# Minibinder variants against a CBM21 domain-containing protein

The target was a CBM21 domain-containing protein from Spirochaetales.

Target sequence: MKNVWLISMEKLNYFREGNSHNMAGQLRVIAGVQNLAYEKRVGLRYTIDNFQHFTDVNGEWSRQVNPETDEFTILTRSDITPGVLLKFALFYQTAGQTYWDSNDGIFYSVQF

Starting binder sequence: MKVEDLNLPEDVEEELEEIVEIFEEELGISSERVVEAVRKDGEALGQLLMLYHQYLESNGEGQEAVIESFRKAIEYFEEEVANQ

Predicted starting complex, target first:
Amino acid sequence: MKNVWLISMEKLNYFREGNSHNMAGQLRVIAGVQNLAYEKRVGLRYTIDNFQHFTDVNGEWSRQVNPETDEFTILTRSDITPGVLLKFALFYQTAGQTYWDSNDGIFYSVQF
Amino acid sequence: MKVEDLNLPEDVEEELEEIVEIFEEELGISSERVVEAVRKDGEALGQLLMLYHQYLESNGEGQEAVIESFRKAIEYFEEEVANQ
Repeated sequence: MKNVWLISMEKLNYFREGNSHNMAGQLRVIAGVQNLAYEKRVGLRYTIDNFQHFTDVNGEWSRQVNPETDEFTILTRSDITPGVLLKFALFYQTAGQTYWDSNDGIFYSVQF
Repeated sequence: MKVEDLNLPEDVEEELEEIVEIFEEELGISSERVVEAVRKDGEALGQLLMLYHQYLESNGEGQEAVIESFRKAIEYFEEEVANQ
């Protein structure tokens, strides 16, 4: 049983200076969490350089799906360069515990 | 083959030594299997390092799940190499 899991992800694209040659990407992730305590920190840790560096971003609560499950919306930075392979895991910190969803240790991958 | 034979930067080598200990102590998986996976798969080291930091940041049930992710990751790397 997972305490945090991926619901969906969506690539977002932005144009700089109004042309497609200056595209910048962002990932929007919807995560589900088991409602273990009211105070929750949910987010993702991602890499854009094949695990040389990691970036953490916190998500925001979106809604309660049912009494046992909440949804969070998580946005990466909006500066992902076209061609980047983004890999990530989800984290959920509550009640003094930290839980991860790392896609069975191989991580989630998104090609931009 | 040993961790030191991979010619890694000192800080990376130290963390991989800790990872090897996790595999041996928690999973009964030999250091030789871990070192070989890292040698054969250019992405394996980075993925194991990311899992190692999850391990350090977790406890209890969360940490147990990270340990199981180590097992699944090494099996995945070995399977990928075998299918090349």

All structures and effects described here were computed, with each design scored on its predicted interface, and none was confirmed by experiment.

## 1. Q to E at position 47

Mutating Q to E at position 47, in the binder's third helix, was predicted to weaken binding relative to the starting design. Q47 had rested against the target's F51 and F107. E47 kept both contacts, added the target's I106 and formed a salt bridge with its K87, while the binder's E57 lost a backbone hydrogen bond to the target's T98. The cost of placing a carboxylate among hydrophobic side chains may have outweighed the new ion pair. The starting design remained the reference.

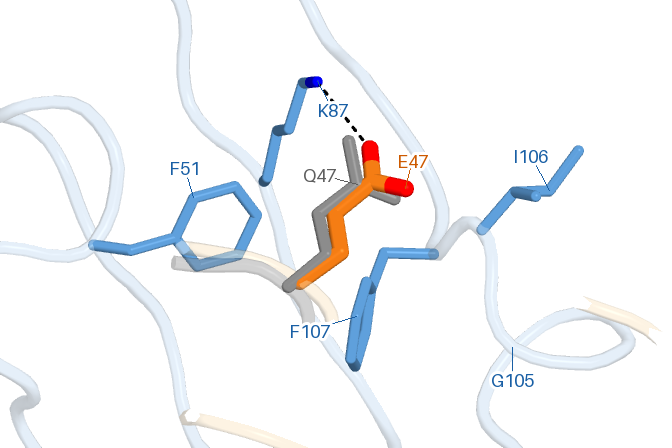
Q to E at binder position 47, with the old side chain in gray, the new one in orange and target residues F51, K87, G105, I106 and F107 in blue. Here and below, any dashes link polar atoms that lie close in one sampled model; the description keeps to bonds found in a majority of the models.

## 2. Q to S at position 54

The mutation of Q to S at position 54, further along the same helix, was computed to be unfavorable. Q54 had lain against the target's W100 and hydrogen-bonded to its S102. The much shorter serine still touched W100 but gave up the bond, and the binder's S69 bonded to S102 instead. Serine probably left too much space unfilled for that exchange to compensate, and it was not kept.

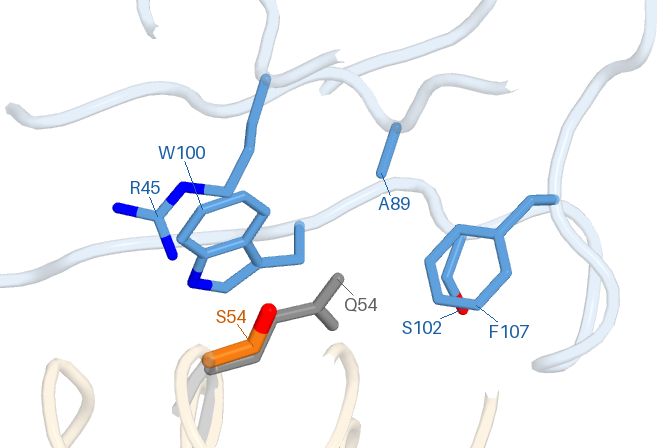
Q to S at binder position 54, shown with target residues R45, A89, W100, S102 and F107.

## 3. Q to N at position 47

The variant with Q to N at position 47 was superior to the reference by the score. Asparagine carries the same amide as glutamine on a side chain one carbon shorter. It gave up contact with the target's F51, stayed against F107 and gained a hydrogen bond to the backbone of the target's G105. The shorter reach appeared to put the amide where it could find a partner, without introducing a charge. This variant became the reference.

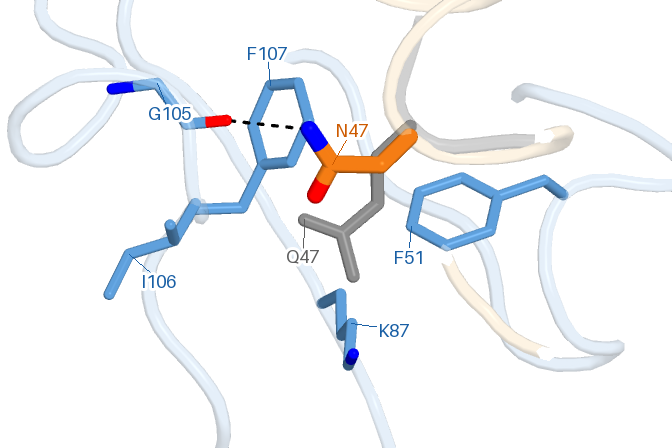
Q to N at binder position 47, shown with target residues F51, K87, G105, I106 and F107.

## 4. Q to M at position 54

Changing Q to M at position 54 was predicted to strengthen binding. Where glutamine had touched the target's W100 and hydrogen-bonded to S102, methionine packed against W100, S102 and F107. The binder's N47 gained a hydrogen bond to the target's K87 and the binder's S69 gained one to S102, although the binder's S58 lost its bond to W100.

The S69 bond had also appeared with serine at position 54, so it was unlikely to explain the gain alone. More plausibly, a flexible, nonpolar side chain suited the space between the two aromatic residues. The reference now carried both N47 and M54.

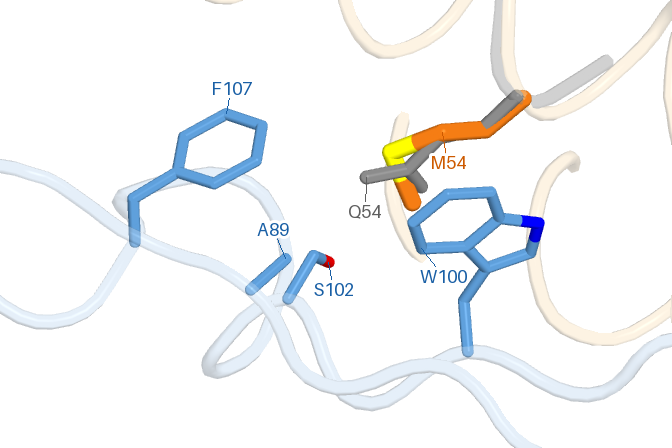
Q to M at binder position 54, shown with target residues A89, W100, S102 and F107.

## 5. N to Y at position 47

N to Y at position 47 was computed to be strongly unfavorable. Tyrosine spread across the target's F51, K87, I106 and F107 and kept a hydrogen bond to K87, but it lost asparagine's bond to the G105 backbone. The binder's E43 also lost its salt bridge with K87.

New contacts appeared elsewhere, between the binder's M54, N59 and V66 and the target's A89, G96 and W100, respectively. The bulky ring may have shifted the binder, with the added contacts making a poor substitute for the lost polar ones. N47 was retained.

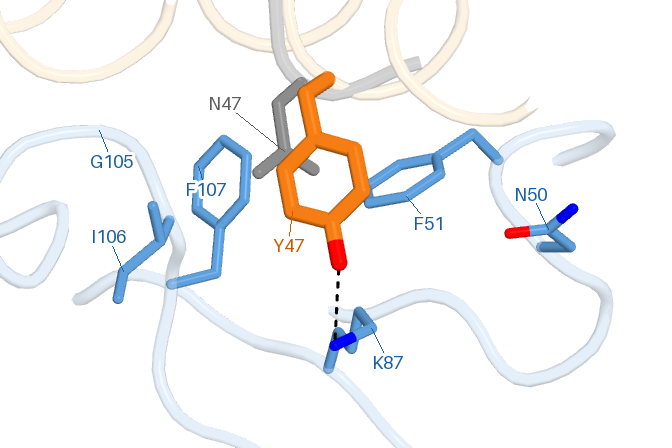
N to Y at binder position 47, shown with target residues N50, F51, K87, G105, I106 and F107.

## 6. M to L at position 50

With M to L at position 50, in the third helix, the design was far inferior by the score. The binder's M50 had nestled among the target's R45, F51, F54 and F107. Leucine kept the other contacts but no longer reached the target's F54. Both side chains are hydrophobic, so the large penalty suggested that shape mattered: methionine is long and unbranched, and can thread between rings where leucine may not fit. The reference kept M50.

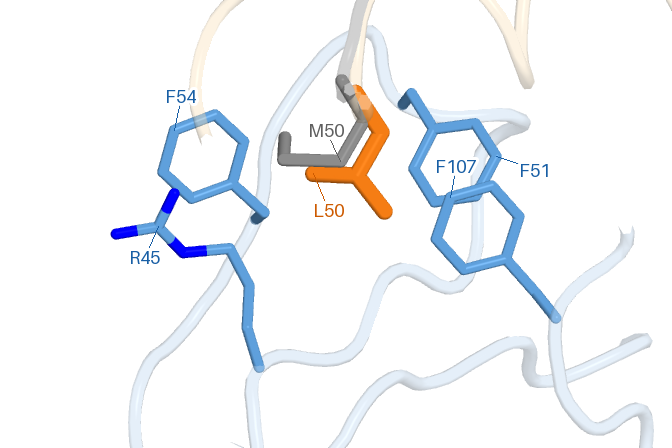
M to L at binder position 50, shown with target residues R45, F51, F54 and F107.

## 7. E to R at position 61

Replacing E with R at position 61, in the binder's fourth helix, left predicted binding essentially unchanged. Glutamate had only grazed the target's N3, Q97 and Y99, and arginine just brushed Q97 and Y99. Tolerance of a full charge reversal suggested that this peripheral position contributed little. The reference stayed as it was.

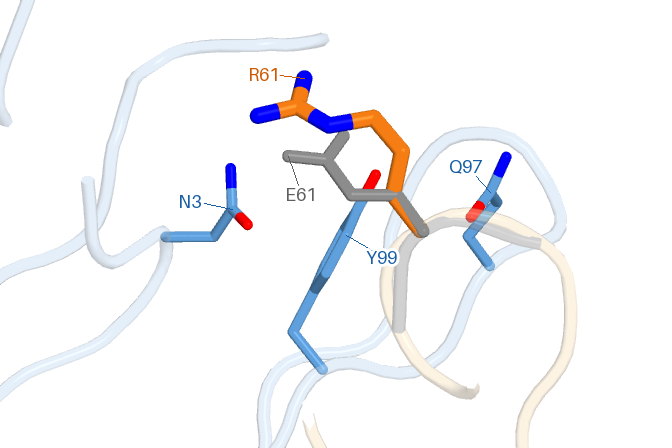
E to R at binder position 61, shown with target residues N3, Q97 and Y99.

## 8. E to F at position 57

E to F at position 57, late in the third helix, was predicted to weaken binding. E57 had formed a salt bridge with the target's R45 and a backbone hydrogen bond to its T98. Phenylalanine made neither and had only marginal contact with T98, and the binder's M54 came away from the target's S102. The ring seemed to find no packing that could replace the charge pair, so E57 was kept.

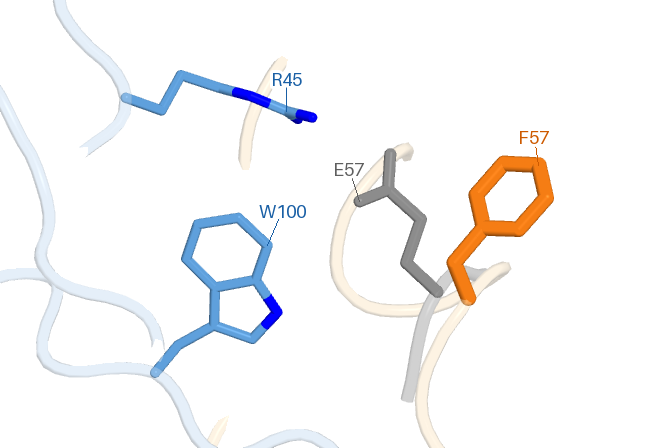
E to F at binder position 57, shown with target residues R45 and W100.

## 9. M to Y at position 54

The variant carrying M to Y at position 54 was computed to be highly unfavorable. Tyrosine still met the target's W100 and F107 but exchanged contact with S102 for A89, and the binder's E57 lost its backbone bond to the target's T98. Together with the serine and glutamine results, this pointed to a site that preferred a medium-sized, pliable, nonpolar side chain. A rigid ring was probably too bulky, and M54 stayed.

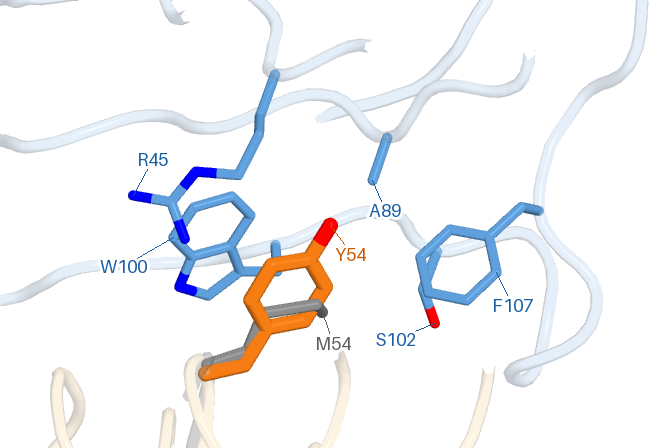
M to Y at binder position 54, shown with target residues R45, A89, W100, S102 and F107.

## 10. N to R at position 47

Mutating N to R at position 47 was predicted to weaken binding greatly. Arginine lay against the target's F51 and F107, lost the hydrogen bonds to K87 and the G105 backbone, and brought its positive charge close to that of K87. The binder's M54 also lost contact with the target's S102, and E57 lost its backbone bond to T98.

Repulsion probably contributed, but charge could not explain the whole series, since glutamate and tyrosine had also fared poorly. Of the residues tried here, only the short asparagine bonded to the G105 backbone, and it remained in the reference.

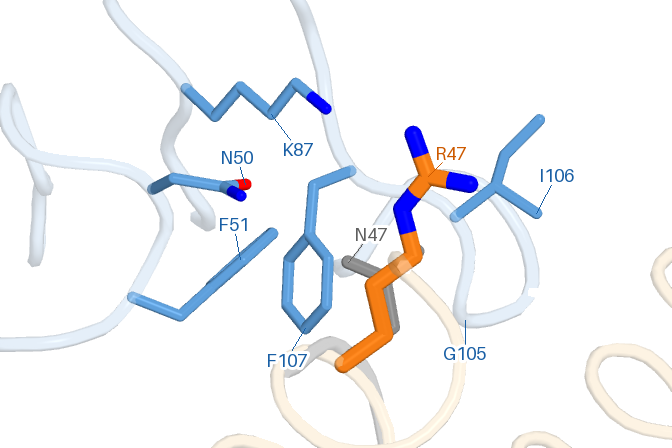
N to R at binder position 47, shown with target residues N50, F51, K87, G105, I106 and F107.

## 11. E to P at position 43

E to P at position 43, early in the third helix, gave a design that was inferior by the score. Glutamate's salt bridge with the target's K87 disappeared, and proline made no consistent contact with the target. The binder's N47 lost its hydrogen bond to K87 as well, while the binder's E61 gained contact with the target's Y99. This suggested that E43 helped position the lysine for N47. The mutation was dropped.

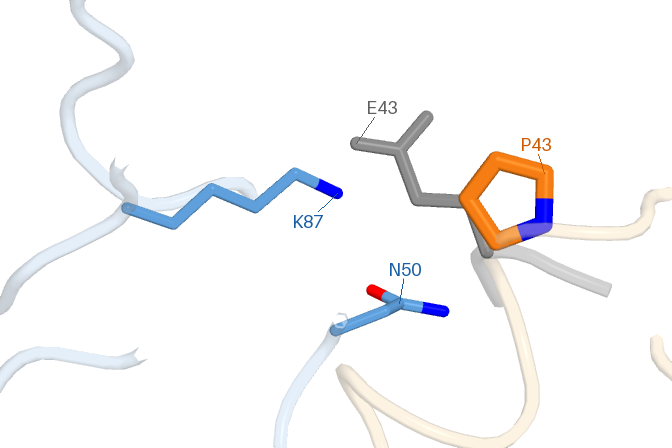
E to P at binder position 43, shown with target residues N50 and K87.

## 12. L to A at position 51

Shortening L to A at position 51, in the middle of the third helix, was computed to be unfavorable. Leucine had covered the target's G105 and F107, whereas alanine scarcely reached F107. Two hydrogen bonds also vanished, from the binder's N47 to the G105 backbone and from the binder's S69 to the target's S102. Leucine's bulk therefore seemed to supply hydrophobic packing and to steady the polar contacts nearby. L51 was retained.

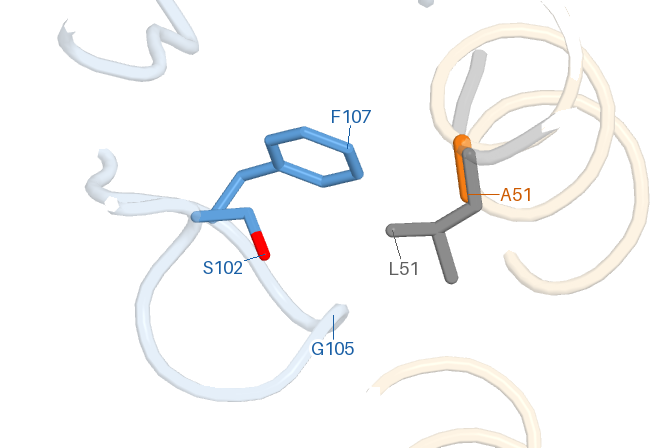
L to A at binder position 51, shown with target residues S102, G105 and F107.

## 13. E to Y at position 43

The E to Y mutation at position 43 was predicted to weaken binding. Tyrosine leaned on the target's N50 in place of the salt bridge with K87. The binder's N47 again lost its bond to K87, and its M54 lost contact with the target's S102. Proline and tyrosine, two very different residues, had now removed the same links to K87, which pointed to the missing negative charge as the common cause. E43 stayed in the reference.

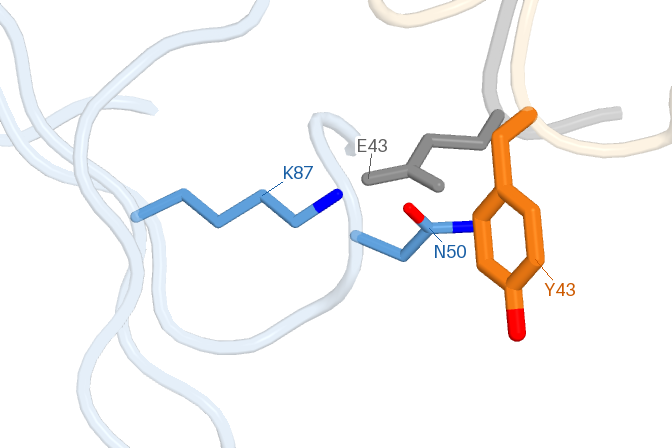
E to Y at binder position 43, shown with target residues N50 and K87.

## 14. N to D at position 59

N to D at position 59, in the loop between the third and fourth helices, was computed to be about neutral. In the reference, asparagine had only skimmed the target's G96 and Q97. Aspartate hydrogen-bonded to Q97, while the binder's E57 lost its backbone bond to the target's T98. The changes may have offset each other, or both bonds may have been worth little at this edge of the interface. The mutation was not adopted.

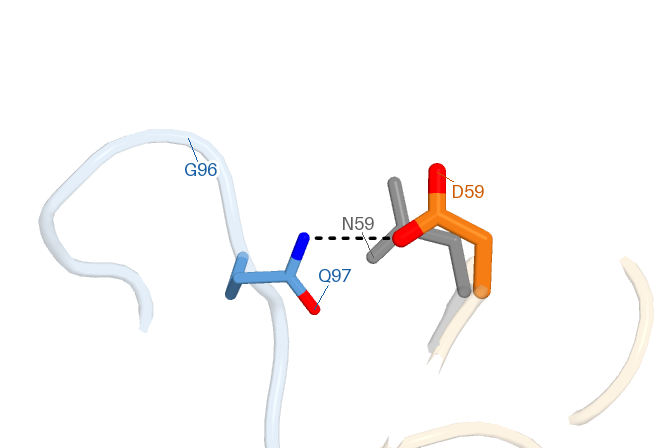
N to D at binder position 59, shown with target residues G96 and Q97.

## 15. E to D at position 61

The variant with E to D at position 61 was comparable to the reference by the score. The shorter aspartate gave up glutamate's faint contacts with the target's N3, Q97 and Y99 and made no lasting ones of its own. As with arginine, the result implied that little depended on this side chain. The reference was unchanged.

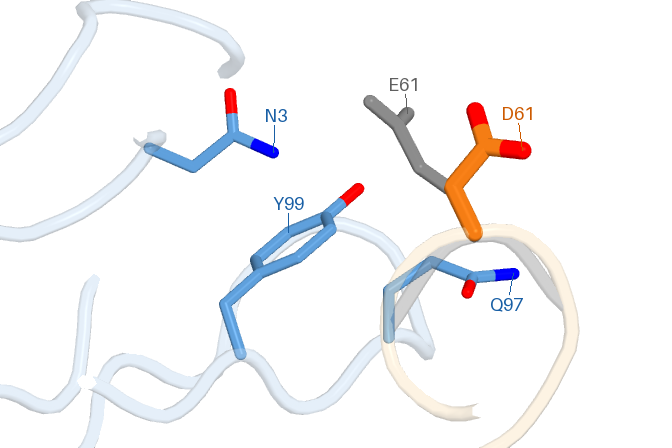
E to D at binder position 61, shown with target residues N3, Q97 and Y99.

## 16. G to A at position 62

Changing G to A at position 62, in the fourth helix, had no appreciable effect on predicted binding. Glycine had been at the fringe of the target's T98 and Y99. Alanine's methyl group settled against Y99, and the binder's E57 lost its backbone bond to T98. That bond had now disappeared in two neutral variants, suggesting that the salt bridge was the more useful part of E57's contribution. G62 was kept.

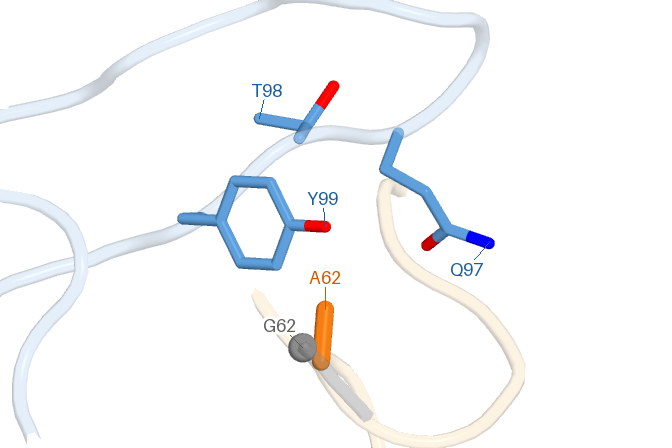
G to A at binder position 62, shown with target residues Q97, T98 and Y99.

## The best design and what the predictions favored

The best design came from variant 4 and carried two mutations, Q to N at position 47 and Q to M at position 54. It was far superior to the starting design by the score, and its interface was predicted with confidence.

Final binder sequence: MKVEDLNLPEDVEEELEEIVEIFEEELGISSERVVEAVRKDGEALGNLLMLYHMYLESNGEGQEAVIESFRKAIEYFEEEVANQ

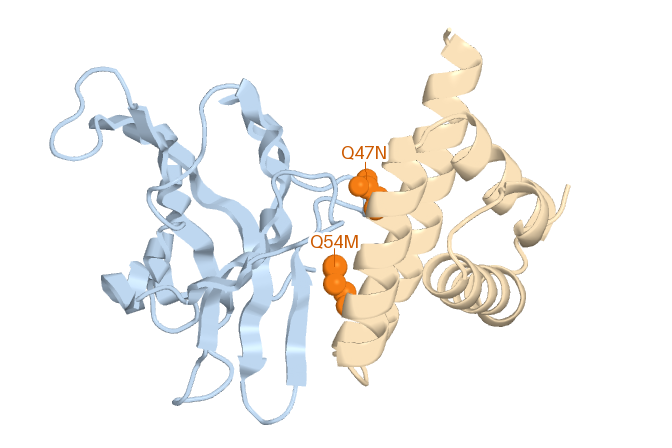
The whole final complex, with the target in pale blue, the binder in pale orange and the side chains that differ from the start as orange spheres.

The predictions favored a hydrophobic core on the binder's third helix, fitted to the target's F51, F54, W100 and F107. Flexible methionines suited binder positions 50 and 54, and leucine supplied the bulk needed at 51. Around this core they favored a short, neutral amide at 47, bonding to the target's K87 and G105 backbone, and glutamates at 43 and 57, pairing with the target's K87 and R45.

On the fourth helix, the binder's S69, K72, A73 and Y76 met the target's loop from S102 to I106, including a salt bridge from K72 to D104, but their importance was not tested by mutation. Binder positions 59, 61 and 62 tolerated the changes tried without benefiting from them.

The changes to avoid, according to the predictions, were long, bulky or charged residues at 47, leucine at 50, truncation at 51 or 54, tyrosine at 54, and loss of the negative charge at 43 or 57. A close fit at the central positions appeared to matter more than touching additional target residues.